The starting design is a 126-residue nanobody directed at ThiS, a bacterial sulfur carrier protein.

Target: MIELTVNGTPKPLPAPCVLRKALDELGFQGRHFAVAINGRFVPRHQYEAFHIEGGEALEVLSPMQGG

Starting nanobody: QVQLQESGGGLVQAGGSLRLSCAASGNISSILVVGWYRQAPGKERELVASILSNGRTYYADSVKGRFTISRDNAKNTVYLQMNSLKPEDTAVYYCAAIDLDSGSGNRSEPEAYDYWGQGTQVTVSS

Backbone model:
């Protein structure tokens, strides 16, 4: 088990994994958000390559006005 | 695109207060982050405060406890309330925003911001 924060809330994951898998486990589907890790946005095309090791602060952000 | 317009700057004595406004217009439906930056003469632009679409706020250590960022979605305006002002707060203050579609860079660095206002001068005399 590893732990990270998502929008300020601690969340567990079974094991280290790539960001795409972490988002799926956390219930974030589709394309209407952006993800920052420790304050740095990860481009969507890098979700399959960015590794989550535990301890990261994820910010999963949708637009303020909703579109 | 998106236009950002700052207002509220001016000359104030040390210990005083100012409230800056950042009014957003145009295609604002994809904005994720609004930040206030400042740039003093001879220095690099630095992040002062930011507010994220989820409501979370962040402050530079130098302004914590003195400055408050807030948002009025009905007016599409972000405010920076600046209290207990010091001469070292003297700078041009810029409003900036990050768009959903850009999605790269560090939100604490200016390169991540897609839209910028013209700036408003804040001068704090001792």

Numbering runs sequentially along each chain, not by an antibody scheme. The nanobody's CDR1 lies against the target's Phe41 and Leu61 through Met64. CDR2 meets the strand carrying Glu59 and Leu61 and reaches Asn7, while CDR3 covers Phe33 and Ala34 and forms backbone hydrogen bonds with Gly39 and Phe41.

All structures and binding outcomes here are computed predictions, not measurements. Each step makes one or more replacements in the parent, the best nanobody so far, and is compared with it.

## Step 1

Q: What does G105M do in CDR3?

A: It is predicted to destabilize the complex greatly. Gly105 forms a backbone hydrogen bond with target Phe41, whereas the variant has no reliable placement. So close an approach probably leaves little room for a side chain.

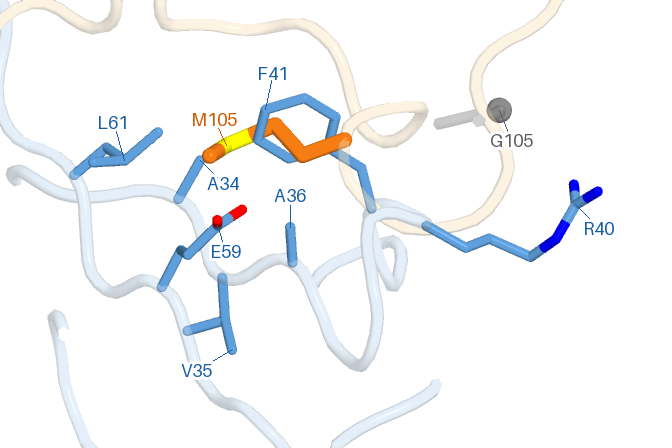
G105M on the parent's pose near target Phe41, with the old side chain gray, the new orange and target residues blue. Each close-up shows one of several predicted models, with close polar atoms joined by dashes; only those that persist from model to model count as bonds in the text.

## Step 2

Q: How do I51Y and S53V fare together in CDR2?

A: The pair is predicted to destabilize the complex, leaving its arrangement uncertain. Ile51 only grazes target Met64, while Ser53 rests against it and hydrogen-bonds to the target's Ser62 backbone. Valine lacks the necessary hydroxyl, but either replacement could be responsible.

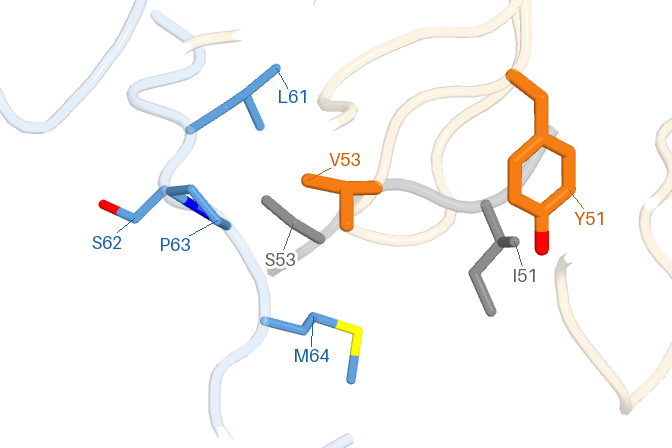
I51Y and S53V near target Ser62 and Met64.

## Step 3

Q: What follows from L100A in CDR3?

A: Destabilization is predicted. Leu100 lies against target Phe33 and Ala34, a hydrophobic patch that alanine is probably too short to cover. No dependable binding mode emerges.

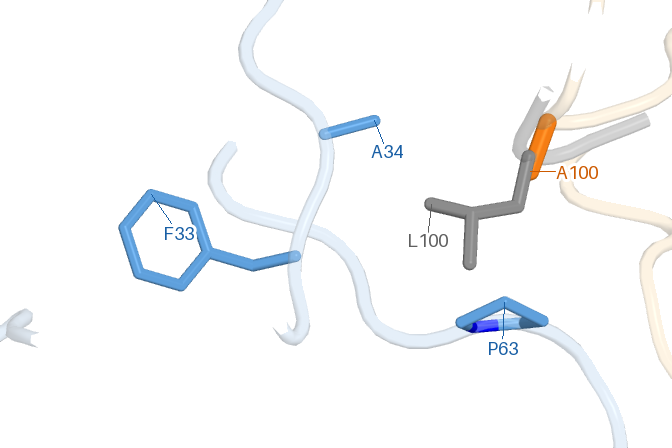
L100A near target Phe33 and Ala34.

## Step 4

Q: Does I28T in CDR1 matter?

A: Predicted stability is essentially unchanged, so the parent stays. Neither side chain keeps a consistent contact with the target.

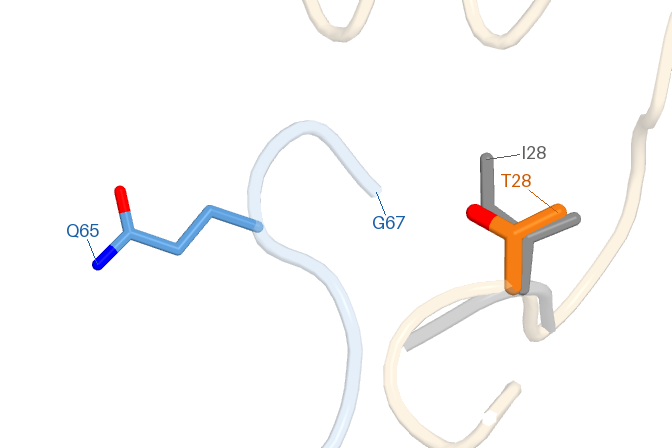
I28T near target Gln65 and Gly67.

## Step 5

Q: What about S104L in CDR3?

A: It is predicted to destabilize the complex. Ser104 only brushes target Phe41 and Pro43, and the variant cannot be placed reliably. These faint contacts do not explain the loss.

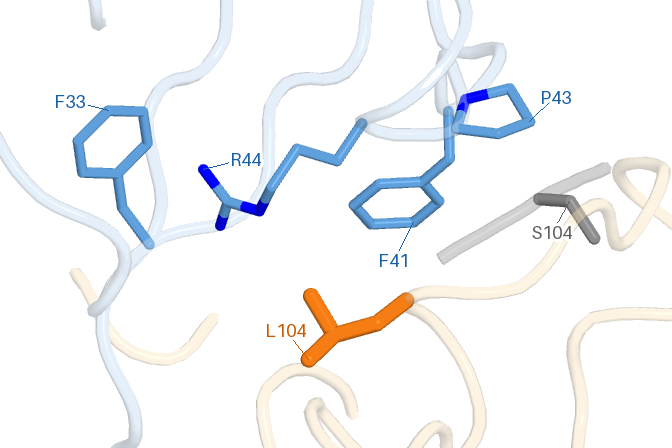
S104L on the parent's pose near target Phe41 and Pro43.

## Step 6

Q: What does R56M do in CDR2?

A: It is predicted to stabilize the complex and becomes the parent. Arg56 rests on target Asn7 with no salt bridge, while Met56 covers both Asn7 and Gly8. A flexible, uncharged chain seems to suit this loop better.

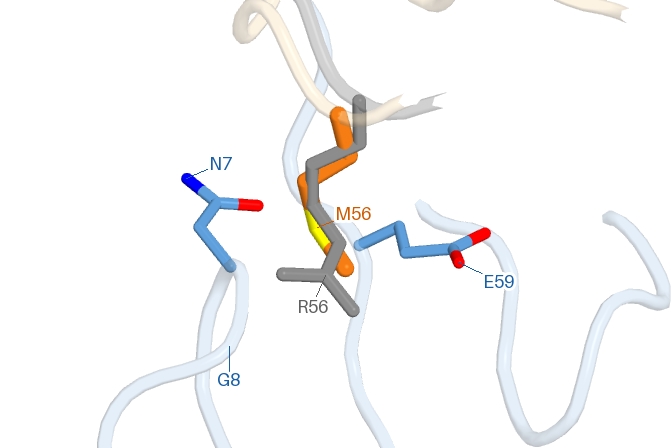
R56M near target Asn7 and Gly8.

## Step 7

Q: How does R107V fare in CDR3?

A: Strong destabilization is predicted. Val107 keeps the backbone hydrogen bond to target Gly39 and touches Phe41, but loses arginine's salt bridge to Glu59. Binder Tyr58 also lets go of Glu59, and binder Met56 leaves Asn7 and Gly8, although binder Asn54 gains a hydrogen bond to Glu59. The salt bridge may help position CDR2 as well.

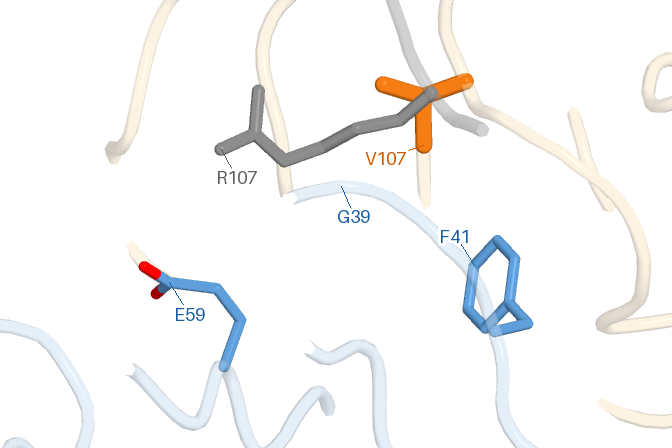
R107V near target Gly39, Phe41 and Glu59.

## Step 8

Q: What happens with L52I in CDR2?

A: The complex is predicted to be greatly destabilized, with no trustworthy pose. Leu52 sits against target Glu59 and Leu61. Isoleucine is equally large but branches nearer the backbone, suggesting that shape matters here.

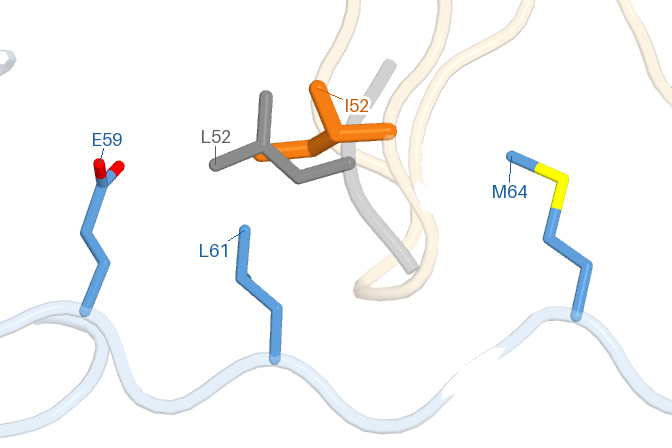
L52I near target Glu59 and Leu61.

## Step 9

Q: And L100G in CDR3?

A: It is predicted to destabilize the complex severely, leaving the pose unresolved. In this parent, Leu100 touches target Phe33, Ala34 and Pro63. Glycine removes even more hydrophobic surface than alanine and may also loosen the loop.

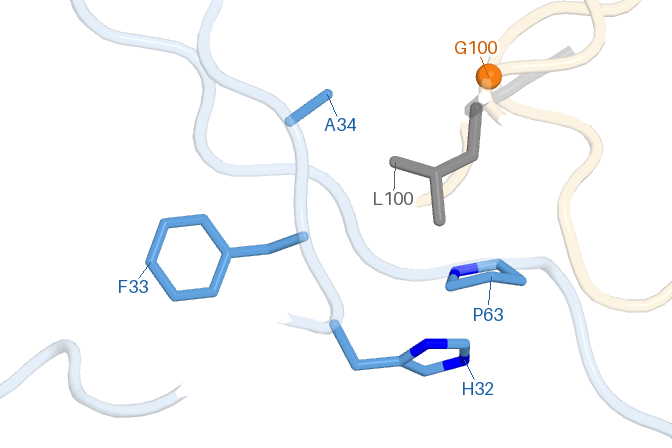
L100G on the parent's pose near target Phe33, Ala34 and Pro63.

## Step 10

Q: What comes of L52H in CDR2?

A: A large destabilization is predicted. His52 hydrogen-bonds to target Glu59, which binder Met56 now touches, but leucine's packing on Glu59 and Leu61 disappears. Binder Val34 also loses target Met64, and binder Arg107 stops packing against Gly39. A new polar bond apparently cannot replace leucine's fit.

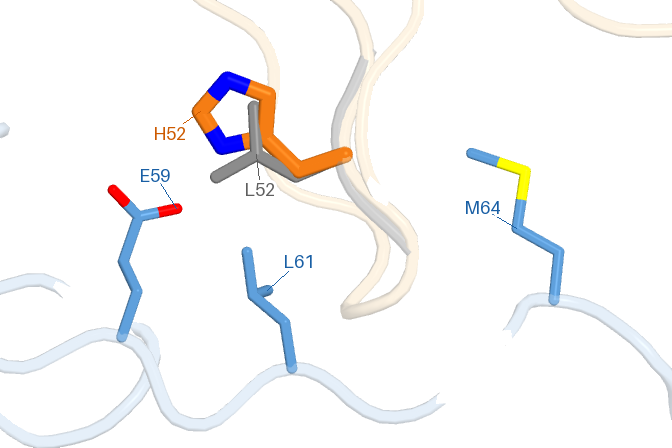
L52H near target Glu59, Leu61 and Met64.

## Step 11

Q: What is the effect of R107P in CDR3?

A: It is predicted to destabilize the complex sharply, and no convincing pose remains. Proline has neither arginine's charge for target Glu59 nor a backbone NH, so the hydrogen bond with Gly39 may suffer too.

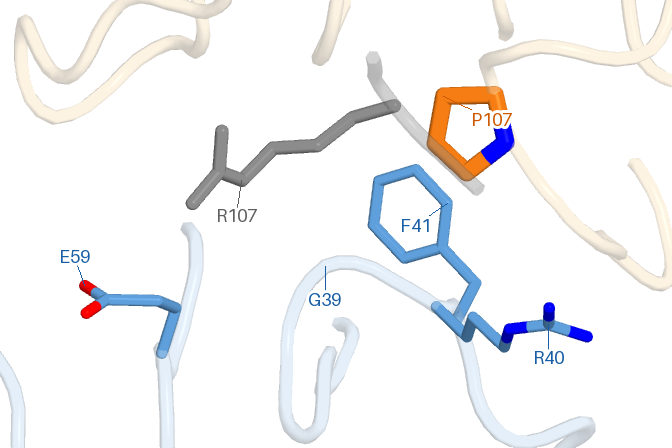
R107P near target Gly39 and Glu59.

## Step 12

Q: How do L32I in CDR1 and R107I in CDR3 combine?

A: Together they are predicted to destabilize the complex. Ile32 retains leucine's contacts with target Phe41, Leu61 and Ser62 but loses Pro63. Ile107 stays bonded to Gly39 and adds packing on Phe41, yet gives up the Glu59 salt bridge. This step alone cannot separate the two effects.

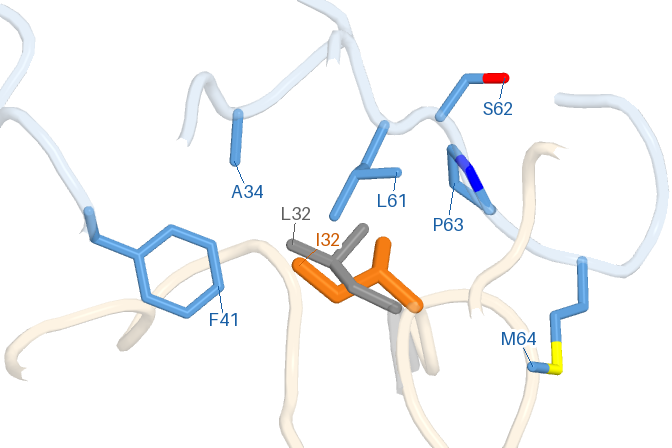
L32I, from the paired replacement, near target Phe41, Leu61 and Pro63.

## Step 13

Q: What does L32I do alone?

A: It is predicted to stabilize the complex and is carried forward. Ile32 keeps target Phe41 and Leu61 while releasing Ser62 and Pro63. Binder Leu100 now reaches target His32, and binder Arg107 reaches Phe41, so the benefit may come from CDR3 settling differently. This also implicates R107I in the previous loss.

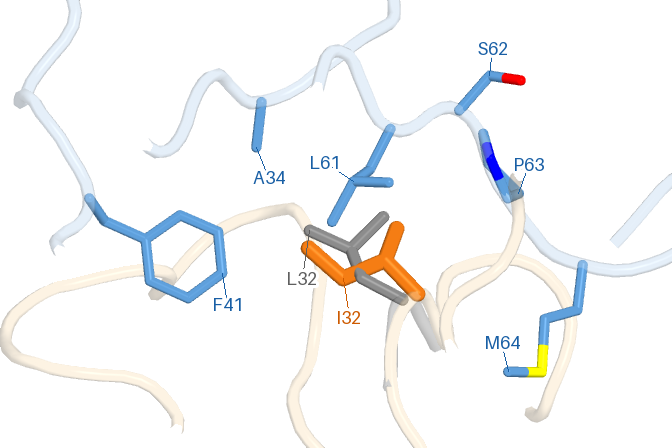
L32I near target Phe41 and Leu61.

## Step 14

Q: How does S29F fare in CDR1?

A: Predicted stability hardly moves, and the parent stays. Ser29 skims target Pro63, whereas Phe29 lies against Gln65 in the target's tail, a contact that seems to add little.

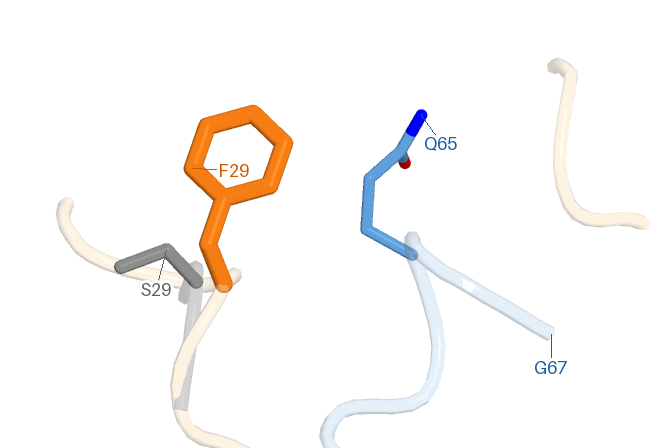
S29F near target Gln65 and Gly67.

## Step 15

Q: What if S29F is joined by D101G in CDR3?

A: The pair is predicted to be neutral and is not kept. Here Phe29, like serine, only skims target Pro63, and neither Asp101 nor Gly101 makes a lasting target contact.

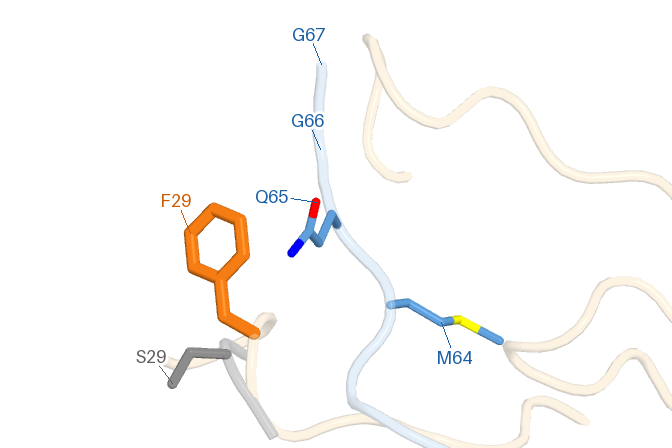
S29F, from the pair with D101G, near target Met64 and Gln65.

## Step 16

Q: What does S104L do in the current parent?

A: No appreciable change in stability is predicted, so it is set aside. Leu104 rests on target Pro43, whereas serine just brushes Phe41. The contrast with step 5 suggests that its effect depends on the surrounding sequence.

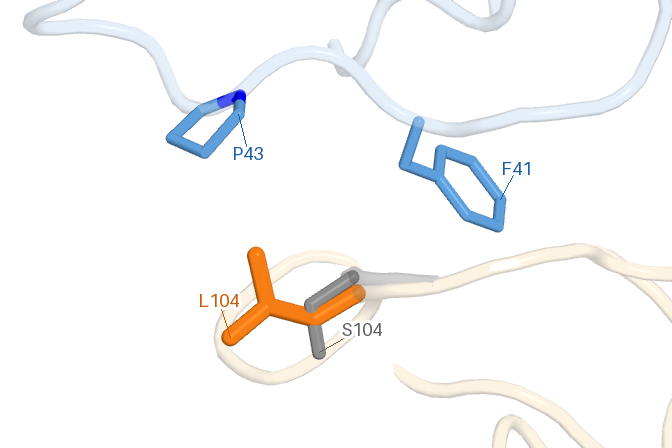
S104L near target Phe41 and Pro43.

## Step 17

Q: What about N106Y in CDR3?

A: The complex is predicted to be about as stable as before, and the parent stays. Asn106 lightly touches target Gly39 and Arg40. Tyr106 lies against Arg40, a common partner for aromatic rings, without evident benefit.

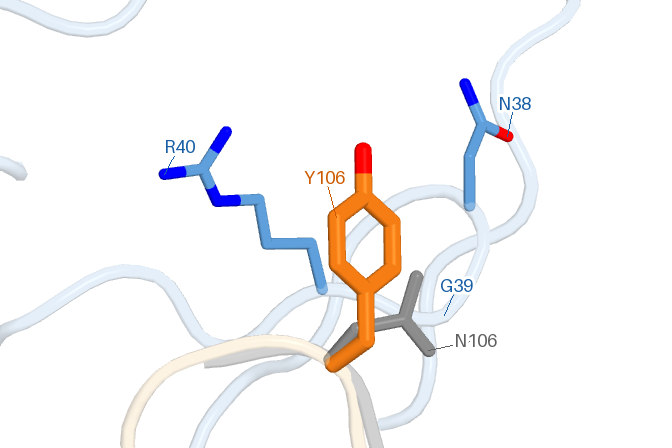
N106Y near target Gly39 and Arg40.

## Step 18

Q: What happens when S29F is paired with G103A in CDR3?

A: The pair is predicted to stabilize the complex, and both are kept. Phe29 trades serine's faint contact with target Pro63 for packing on Gln65. Ala103 sets a methyl group against target Phe41, which glycine only grazes. Since S29F alone is neutral, G103A probably makes the difference, though it is never tried alone and the two may cooperate.

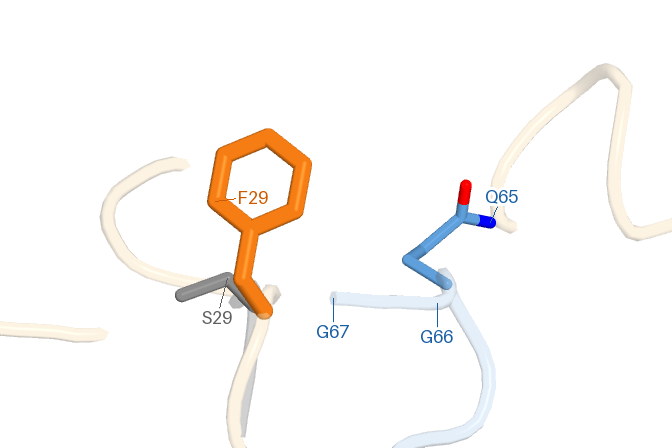
S29F, from the pair with G103A, near target Gln65 and Gly66.

## The resulting design

The best design carries S29F, L32I, R56M and G103A. It is predicted to form a far more stable complex than the starting nanobody, with a confidently modelled interface.

Final nanobody: QVQLQESGGGLVQAGGSLRLSCAASGNIFSIIVVGWYRQAPGKERELVASILSNGMTYYADSVKGRFTISRDNAKNTVYLQMNSLKPEDTAVYYCAAIDLDSASGNRSEPEAYDYWGQGTQVTVSS

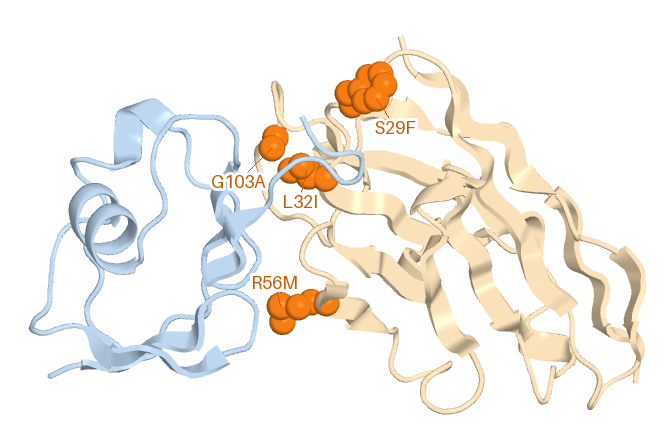
The whole final complex, with the target pale blue, the binder pale orange and side chains that differ from the start as orange spheres.

## What ThiS wants from a binder

The predictions favor closely fitted nonpolar side chains: binder Ile32 against target Phe41 and Leu61, Leu52 against Glu59 and Leu61, Leu100 over Phe33, Ala34 and Pro63, and Met56 over Asn7 and Gly8. A small alanine at binder position 103 appears to help cover Phe41, with Phe29 alongside target Gln65.

They also favor keeping binder Arg107 for its salt bridge to Glu59, and Gly105 for its close backbone bond to Phe41. Binder Ile31, Ser53, Asn54 and Tyr58 retain hydrogen bonds to target Met64, Ser62, Asn7 and Glu59, respectively, though none is tested alone.

The predictions argue against shrinking the binder's Leu100, reshaping Leu52, putting nonpolar residues at 107, adding bulk at 105, or combining I51Y with S53V. Larger side chains at 29, 104 or 106 can add contacts, but bring no predicted gain by themselves.